Recognition of Clostridium botulinum CLL_A1177 by a minibinder

A leucine on a strand of the UPF0473 protein CLL_A1177, from Clostridium botulinum, offers a partner both a backbone to pair with and a hydrophobic side chain to cover. Here this acidic protein is the target of an 83-residue minibinder. All structures and effects are computed from models of the interface, and none is measured.

Target sequence: MQKDVEYIELLDEQGEQIKFKVITYFQIDEINGEYVVVTPAENDECDEAFVLKVISDEDGNETLVSIEDEKEFDLVEEAYNLVMSEQD

Starting binder: SLAAALAAGFASFLRPQRSRIIALRPNLLDLSADEALARLRRIGVDLSPAERERFRRLFERAREIYAENGYEARYHAIRFPPQ

The binder's first strand pairs with target L64 and S66, and its second with target E9 and that leucine, L11. Its fourth helix covers L11, while the loop around binder F13 lies across target A49 to V51 and reaches Y80. Substitutions are always in the binder, and each variant is compared with its parent, the best design so far.

The first variant combines N69Q, H76Y and R79L. Helical N69 has no steady contact, while on the second strand H76 grazes target E9 and R79 rests on L10. The set is predicted to stabilize the complex and is carried forward. In a shifted pose, Y76 packs against target L11 and E13, Q69 brushes L11 and G15, and L79 makes no lasting contact. The larger ring may cover L11 better, though its contribution is not isolated.

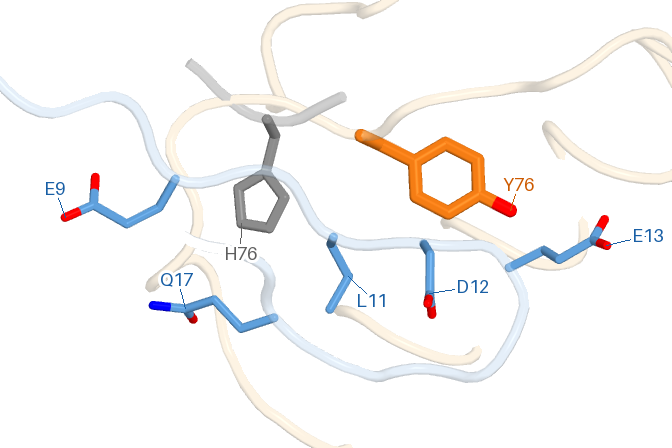
H76Y, with the old side chain gray, the new one orange, and target E9, L11, D12, E13 and Q17 blue. Throughout, dashed lines are the polar contacts of just the one model drawn; the text follows the consensus of the predictions, so the two can differ.

I65E replaces a fourth-helix isoleucine lying against target L11 and G15. It probably destabilizes the modelled complex, and the parent stays. Glutamate hydrogen-bonds to target Q17 but gives up the packing, suggesting that a polar bond does not repay the loss of hydrophobic cover.

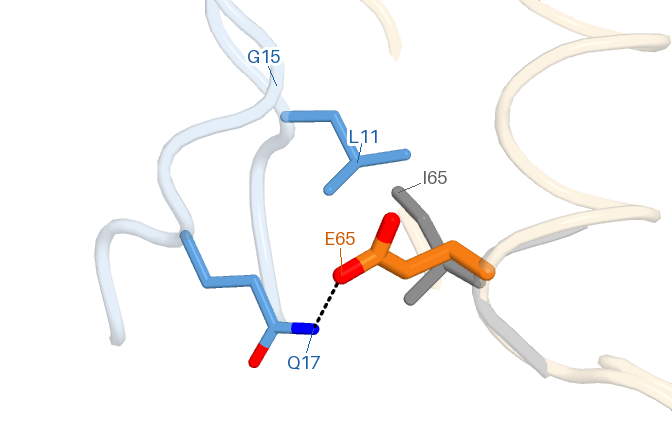
I65E near target L11, G15 and Q17, with the old binder laid onto the new pose.

L14M, I22V and I43N alter residues that touch target F50, V65, and I55 with D57, respectively. Predicted stability is essentially unchanged, so none is kept. M14 adds contacts with target E48 and the A49 backbone, V22 loosens its hold, and N43 keeps the same neighbors. Binder R39 also loses its salt bridges, so gains and losses may cancel.

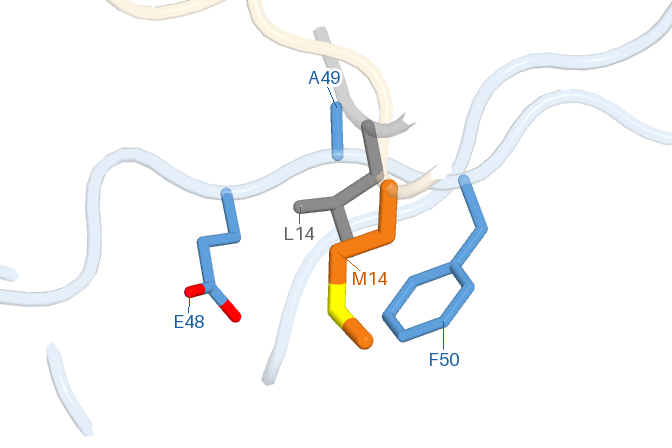
L14M beside target E48, A49 and F50.

S12M lengthens a loop residue whose backbone pairs with target A49. It is predicted to stabilize the complex and enters the parent. The pose shifts: M12 lies against target T39 and D47 and bonds through its backbone to Y80, while binder F13 pairs with the D47 and A49 backbones. The benefit may come from reseating the loop more than from methionine itself.

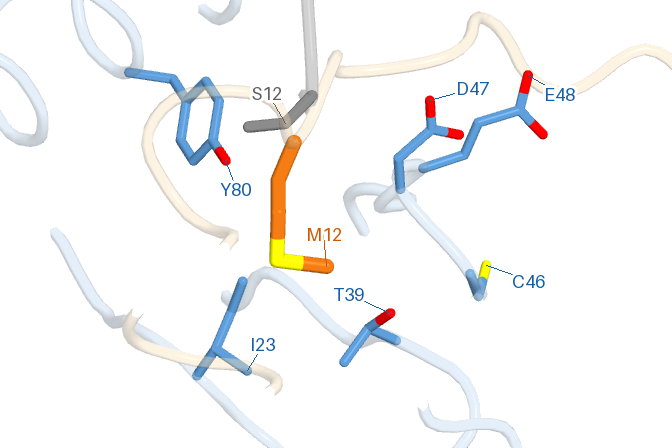
S12M among target T39, D47, E48 and Y80, with the old binder laid onto the new pose.

R20F, A23V and R74N come next. On the first strand, R20 forms a salt bridge with target E68 and A23 pairs with L64, while loop residue R74 pairs with target Y7. Strong destabilization is predicted, and the set is dropped. V23 preserves its contacts, but F20 and N74 merely rest against their partners. The lost charge pair and backbone bond are plausible causes.

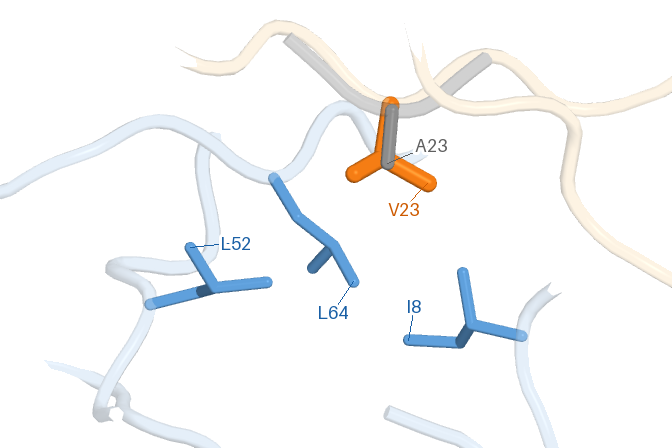
A23V facing target I8, L52 and L64.

Another variant carries S1D, P16T, I65T and Y76H. In the parent, S1 is free, and P16, I65 and Y76 touch target F73, Q17 and E9, respectively. The combination is predicted to destabilize the complex greatly and is not kept. The pose moves, those contacts fade or vanish, and binder F13 loses its backbone pairing. The cost may be spread over several sites.

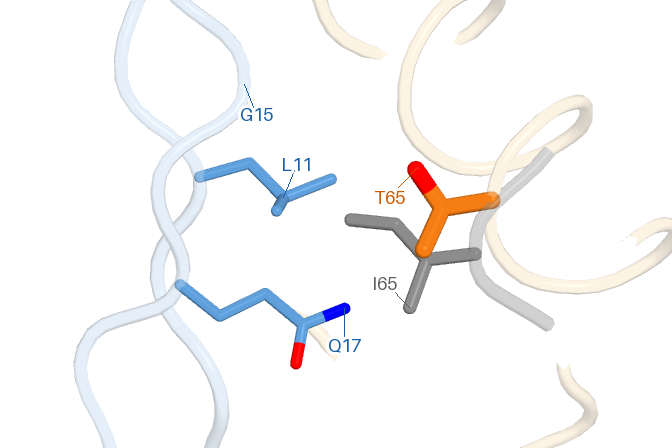
I65T near target L11, G15 and Q17.

M12S, E60D and A67R change the methionine on target T39 and D47 and two fourth-helix residues with no steady partner. Computed stability hardly moves, and the parent stands. S12 hydrogen-bonds to target D47 and pairs with A49, perhaps making up for the backbone bonds that binder F13 loses.

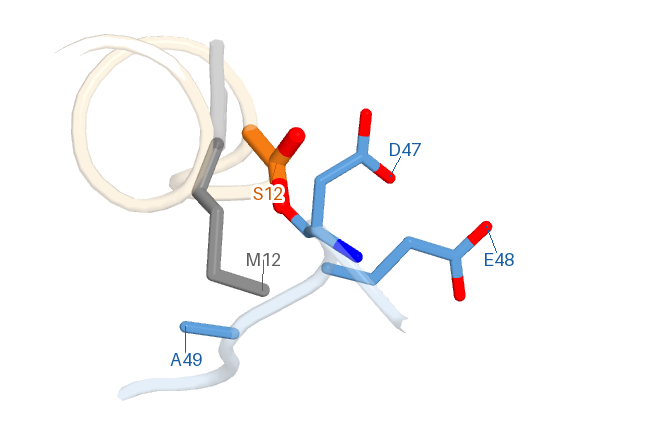
M12S beside target D47, E48 and A49, with the old binder laid onto the new pose.

A23V returns alongside Y71V, R74I and I78Y. A23 and R74 pair with target L64 and Y7, while Y71 skims Y7 and I78 skims L10 and L11. This set is predicted to destabilize the complex severely and is discarded. V23 again holds its contacts, but I74 trades backbone pairing for contact with target E9, and binder Y75 leaves E62 and L64. Disruption around the second strand is a likely cause, although V23 cannot be cleared.

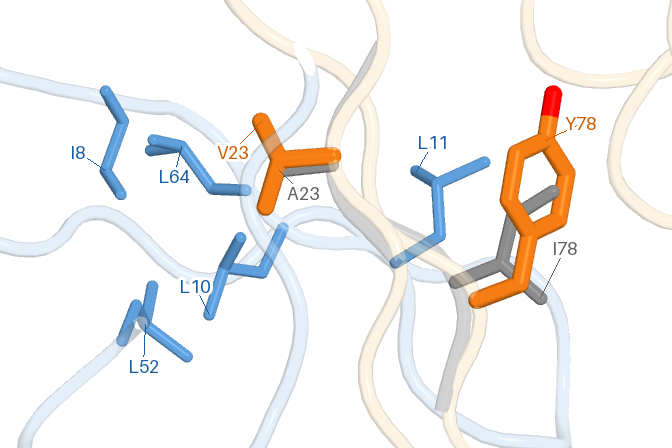
A23V and I78Y with target I8, L10, L11, L52 and L64.

S19G removes a loop side chain at a position only just touching target S66. The prediction is destabilization, so serine stays. Glycine makes the same faint contact, which leaves the result unexplained locally. Added flexibility might account for binder F13 losing its pairing with target D47 and A49.

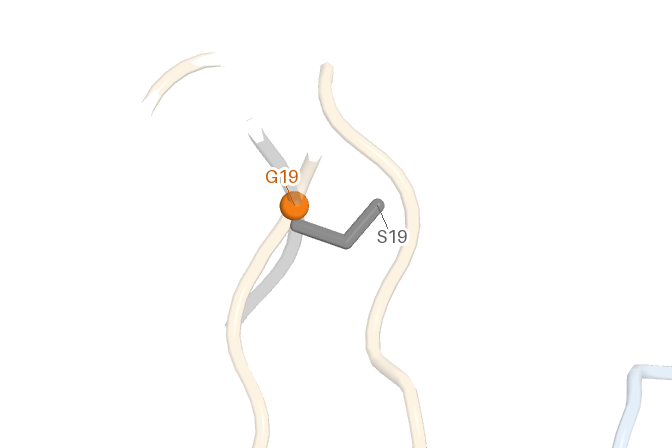
S19G, with no target residue close enough to be drawn.

P16L replaces the loop proline that sits on target F73. It is predicted to destabilize the complex and is set aside. Leucine instead meets target L10, F20 and F50 in a shifted pose that lacks the backbone bonds of binder F13. Proline's rigid ring may help hold the loop in register.

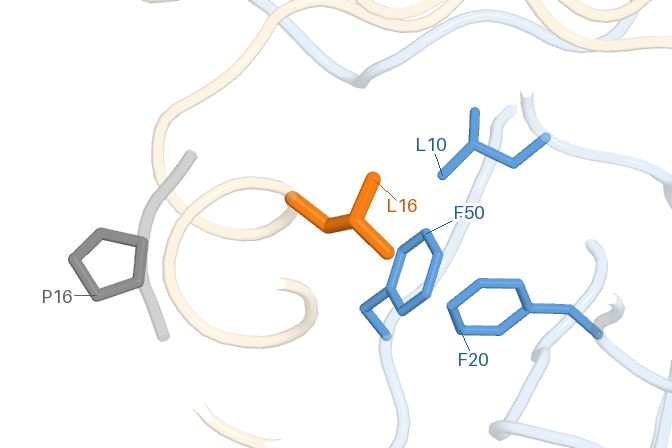
P16L with target L10, F20 and F50, the old binder laid onto the new pose.

A73H enlarges a loop residue resting on target E9. The modelled complex is destabilized, and alanine is retained. Histidine hydrogen-bonds to E9, but neighboring binder R74 loses its pairing with target Y7. The new side-chain bond appears to be worth less than the backbone bond.

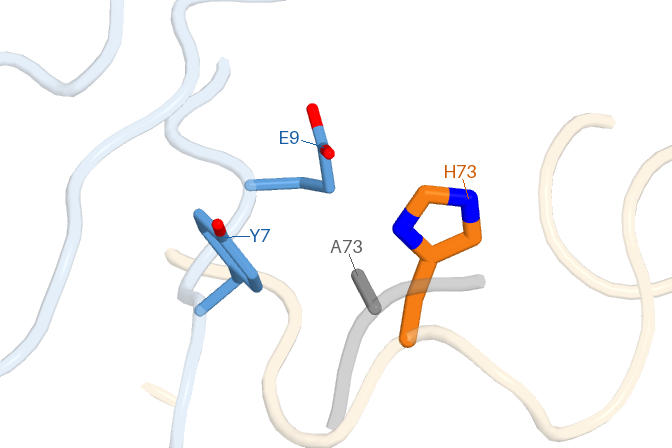
A73H next to target Y7 and E9.

F13D, S19G, E53R and Y66R are made together. F13 pairs with target D47 and A49, S19 grazes S66, and the two fourth-helix residues have no steady contact. The set is predicted to stabilize the complex and becomes the parent. D13 only brushes target A49 and neither arginine finds a partner, while binder Y71 gains hydrogen bonds to target E9 and K19. Contacts at the altered sites do not explain the gain, though added positive charge may suit the acidic target. S19G, unfavorable alone, may simply be carried along.

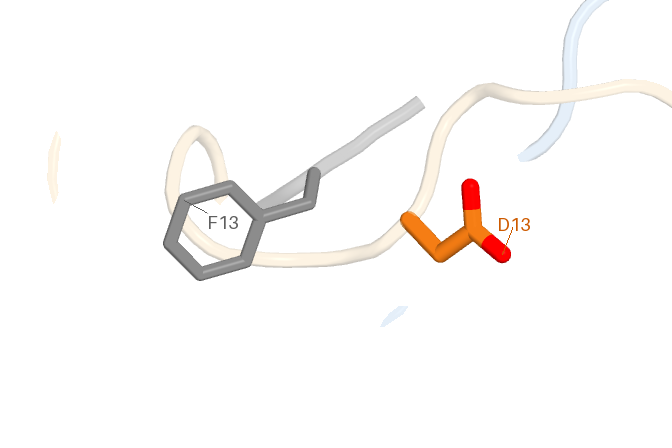
F13D, with the old binder laid onto the new pose and no target residue close enough to be drawn.

M12S is now made alone, removing a methionine that lies along target D47, E48 and A49. A slight stabilization is predicted, and serine is adopted. It touches E48 and A49 and bonds through its backbone to target Y80, while binder R15 regains target F50. Since the opposite substitution helps in an earlier parent, the preference here seems to depend on the surrounding loop.

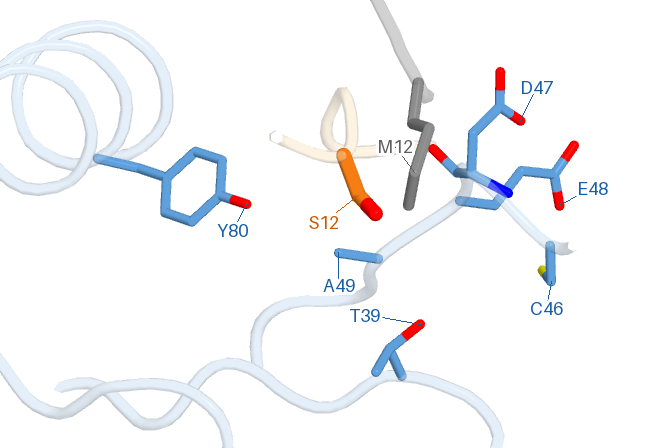
M12S among target D47, E48, A49 and Y80, with the old binder laid onto the new pose.

A3Y, S12N and Q69Y alter a free first-helix alanine, the serine on target E48 and A49, and a glutamine now hydrogen-bonded to target E9. Together they are predicted to destabilize the complex, and none is retained. Y3 finds no partner, N12 turns to target I23 while keeping the Y80 bond, and neither Y69 nor binder Y71 bonds to E9. That polar loss may be responsible.

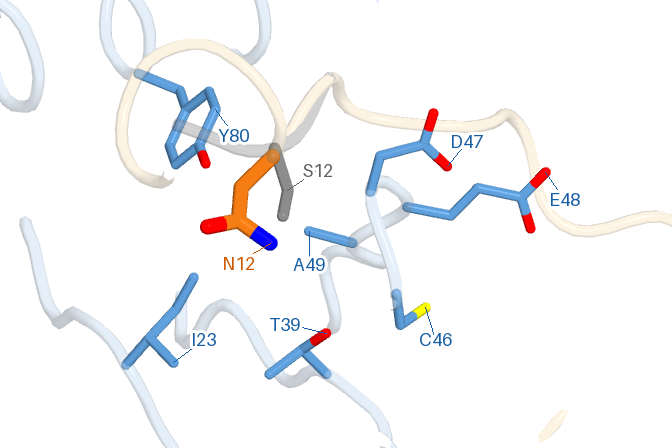
S12N with target I23, E48, A49 and Y80.

A77F places a ring on the second strand, where alanine pairs with target E9 and L11 and touches L10. It is predicted to destabilize the complex sharply, so alanine remains. Phenylalanine reaches target D12 and I18, but the pose shifts, the E9 pairing breaks, and binder S12 and D13 lose their backbone bonds. There seems to be too little room for a ring in the paired arrangement.

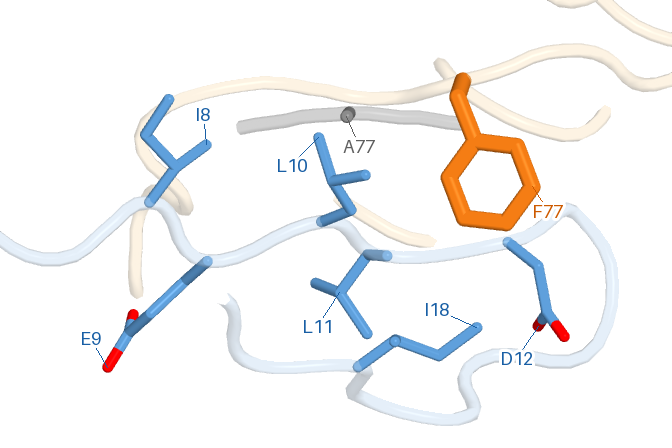
A77F against target I8, E9, L10, L11, D12 and I18.

F10N, L24Q, I65K and A73Q form another set. I65 packs against target L11 and Q17, whereas F10 only skims target D44, L24 skims T63, and A73 skims Y7 and E9. The computed effect is a large destabilization, and the parent is unchanged. K65 forms a salt bridge with target E16 but leaves L11, and binder R54 and Q69 lose hydrogen bonds. Uncovering L11 may contribute, as with I65E, but the substitutions cannot be separated.

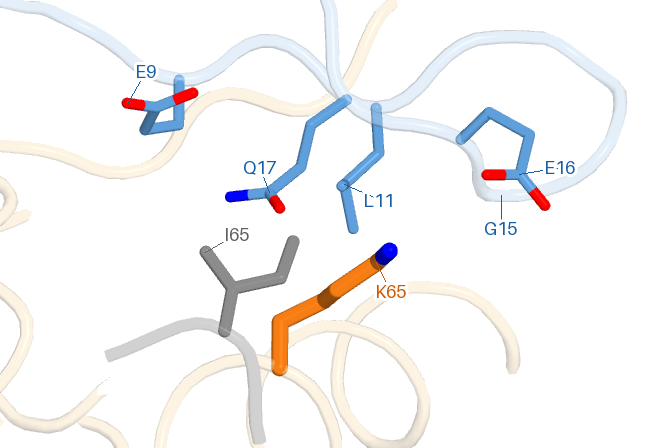
I65K near target E9, L11, G15, E16 and Q17.

The best design overall carries F13D, S19G, E53R, Y66R, N69Q, H76Y and R79L, with position 12 back at serine. Its interface is confidently modelled, and its complex is predicted to be far more stable than the starting one.

Final binder: SLAAALAAGFASDLRPQRGRIIALRPNLLDLSADEALARLRRIGVDLSPAERRRFRRLFERAREIRAEQGYEARYYAILFPPQ

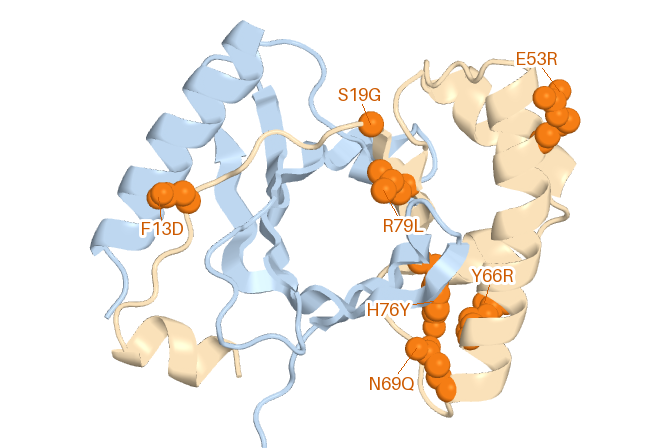
The final complex, with the target pale blue, the binder pale orange, and side chains that differ from the start as orange spheres.

The predictions favor a binder that preserves backbone pairing: I21 and A23 with target S66 and L64, and R74, Y75, A77 and L79 with the target strand from Y7 to L11. Alanine suits binder positions 73 and 77. Target L11 is best covered by nonpolar side chains such as binder L58 and I65. On evidence from combined substitutions, the models also favor tyrosine at 76, hydrogen-bond donors at 69 and 71 for target E9, and arginine at 20 for target E68. In the binder loop, they favor proline at 16 against target F73, a hydrophobic residue at 14, and a backbone seated on target D47, A49 and Y80. They disfavor bulk at 77, polar or charged residues at 65, and, in most cases, new side-chain contacts gained at the cost of strand pairing.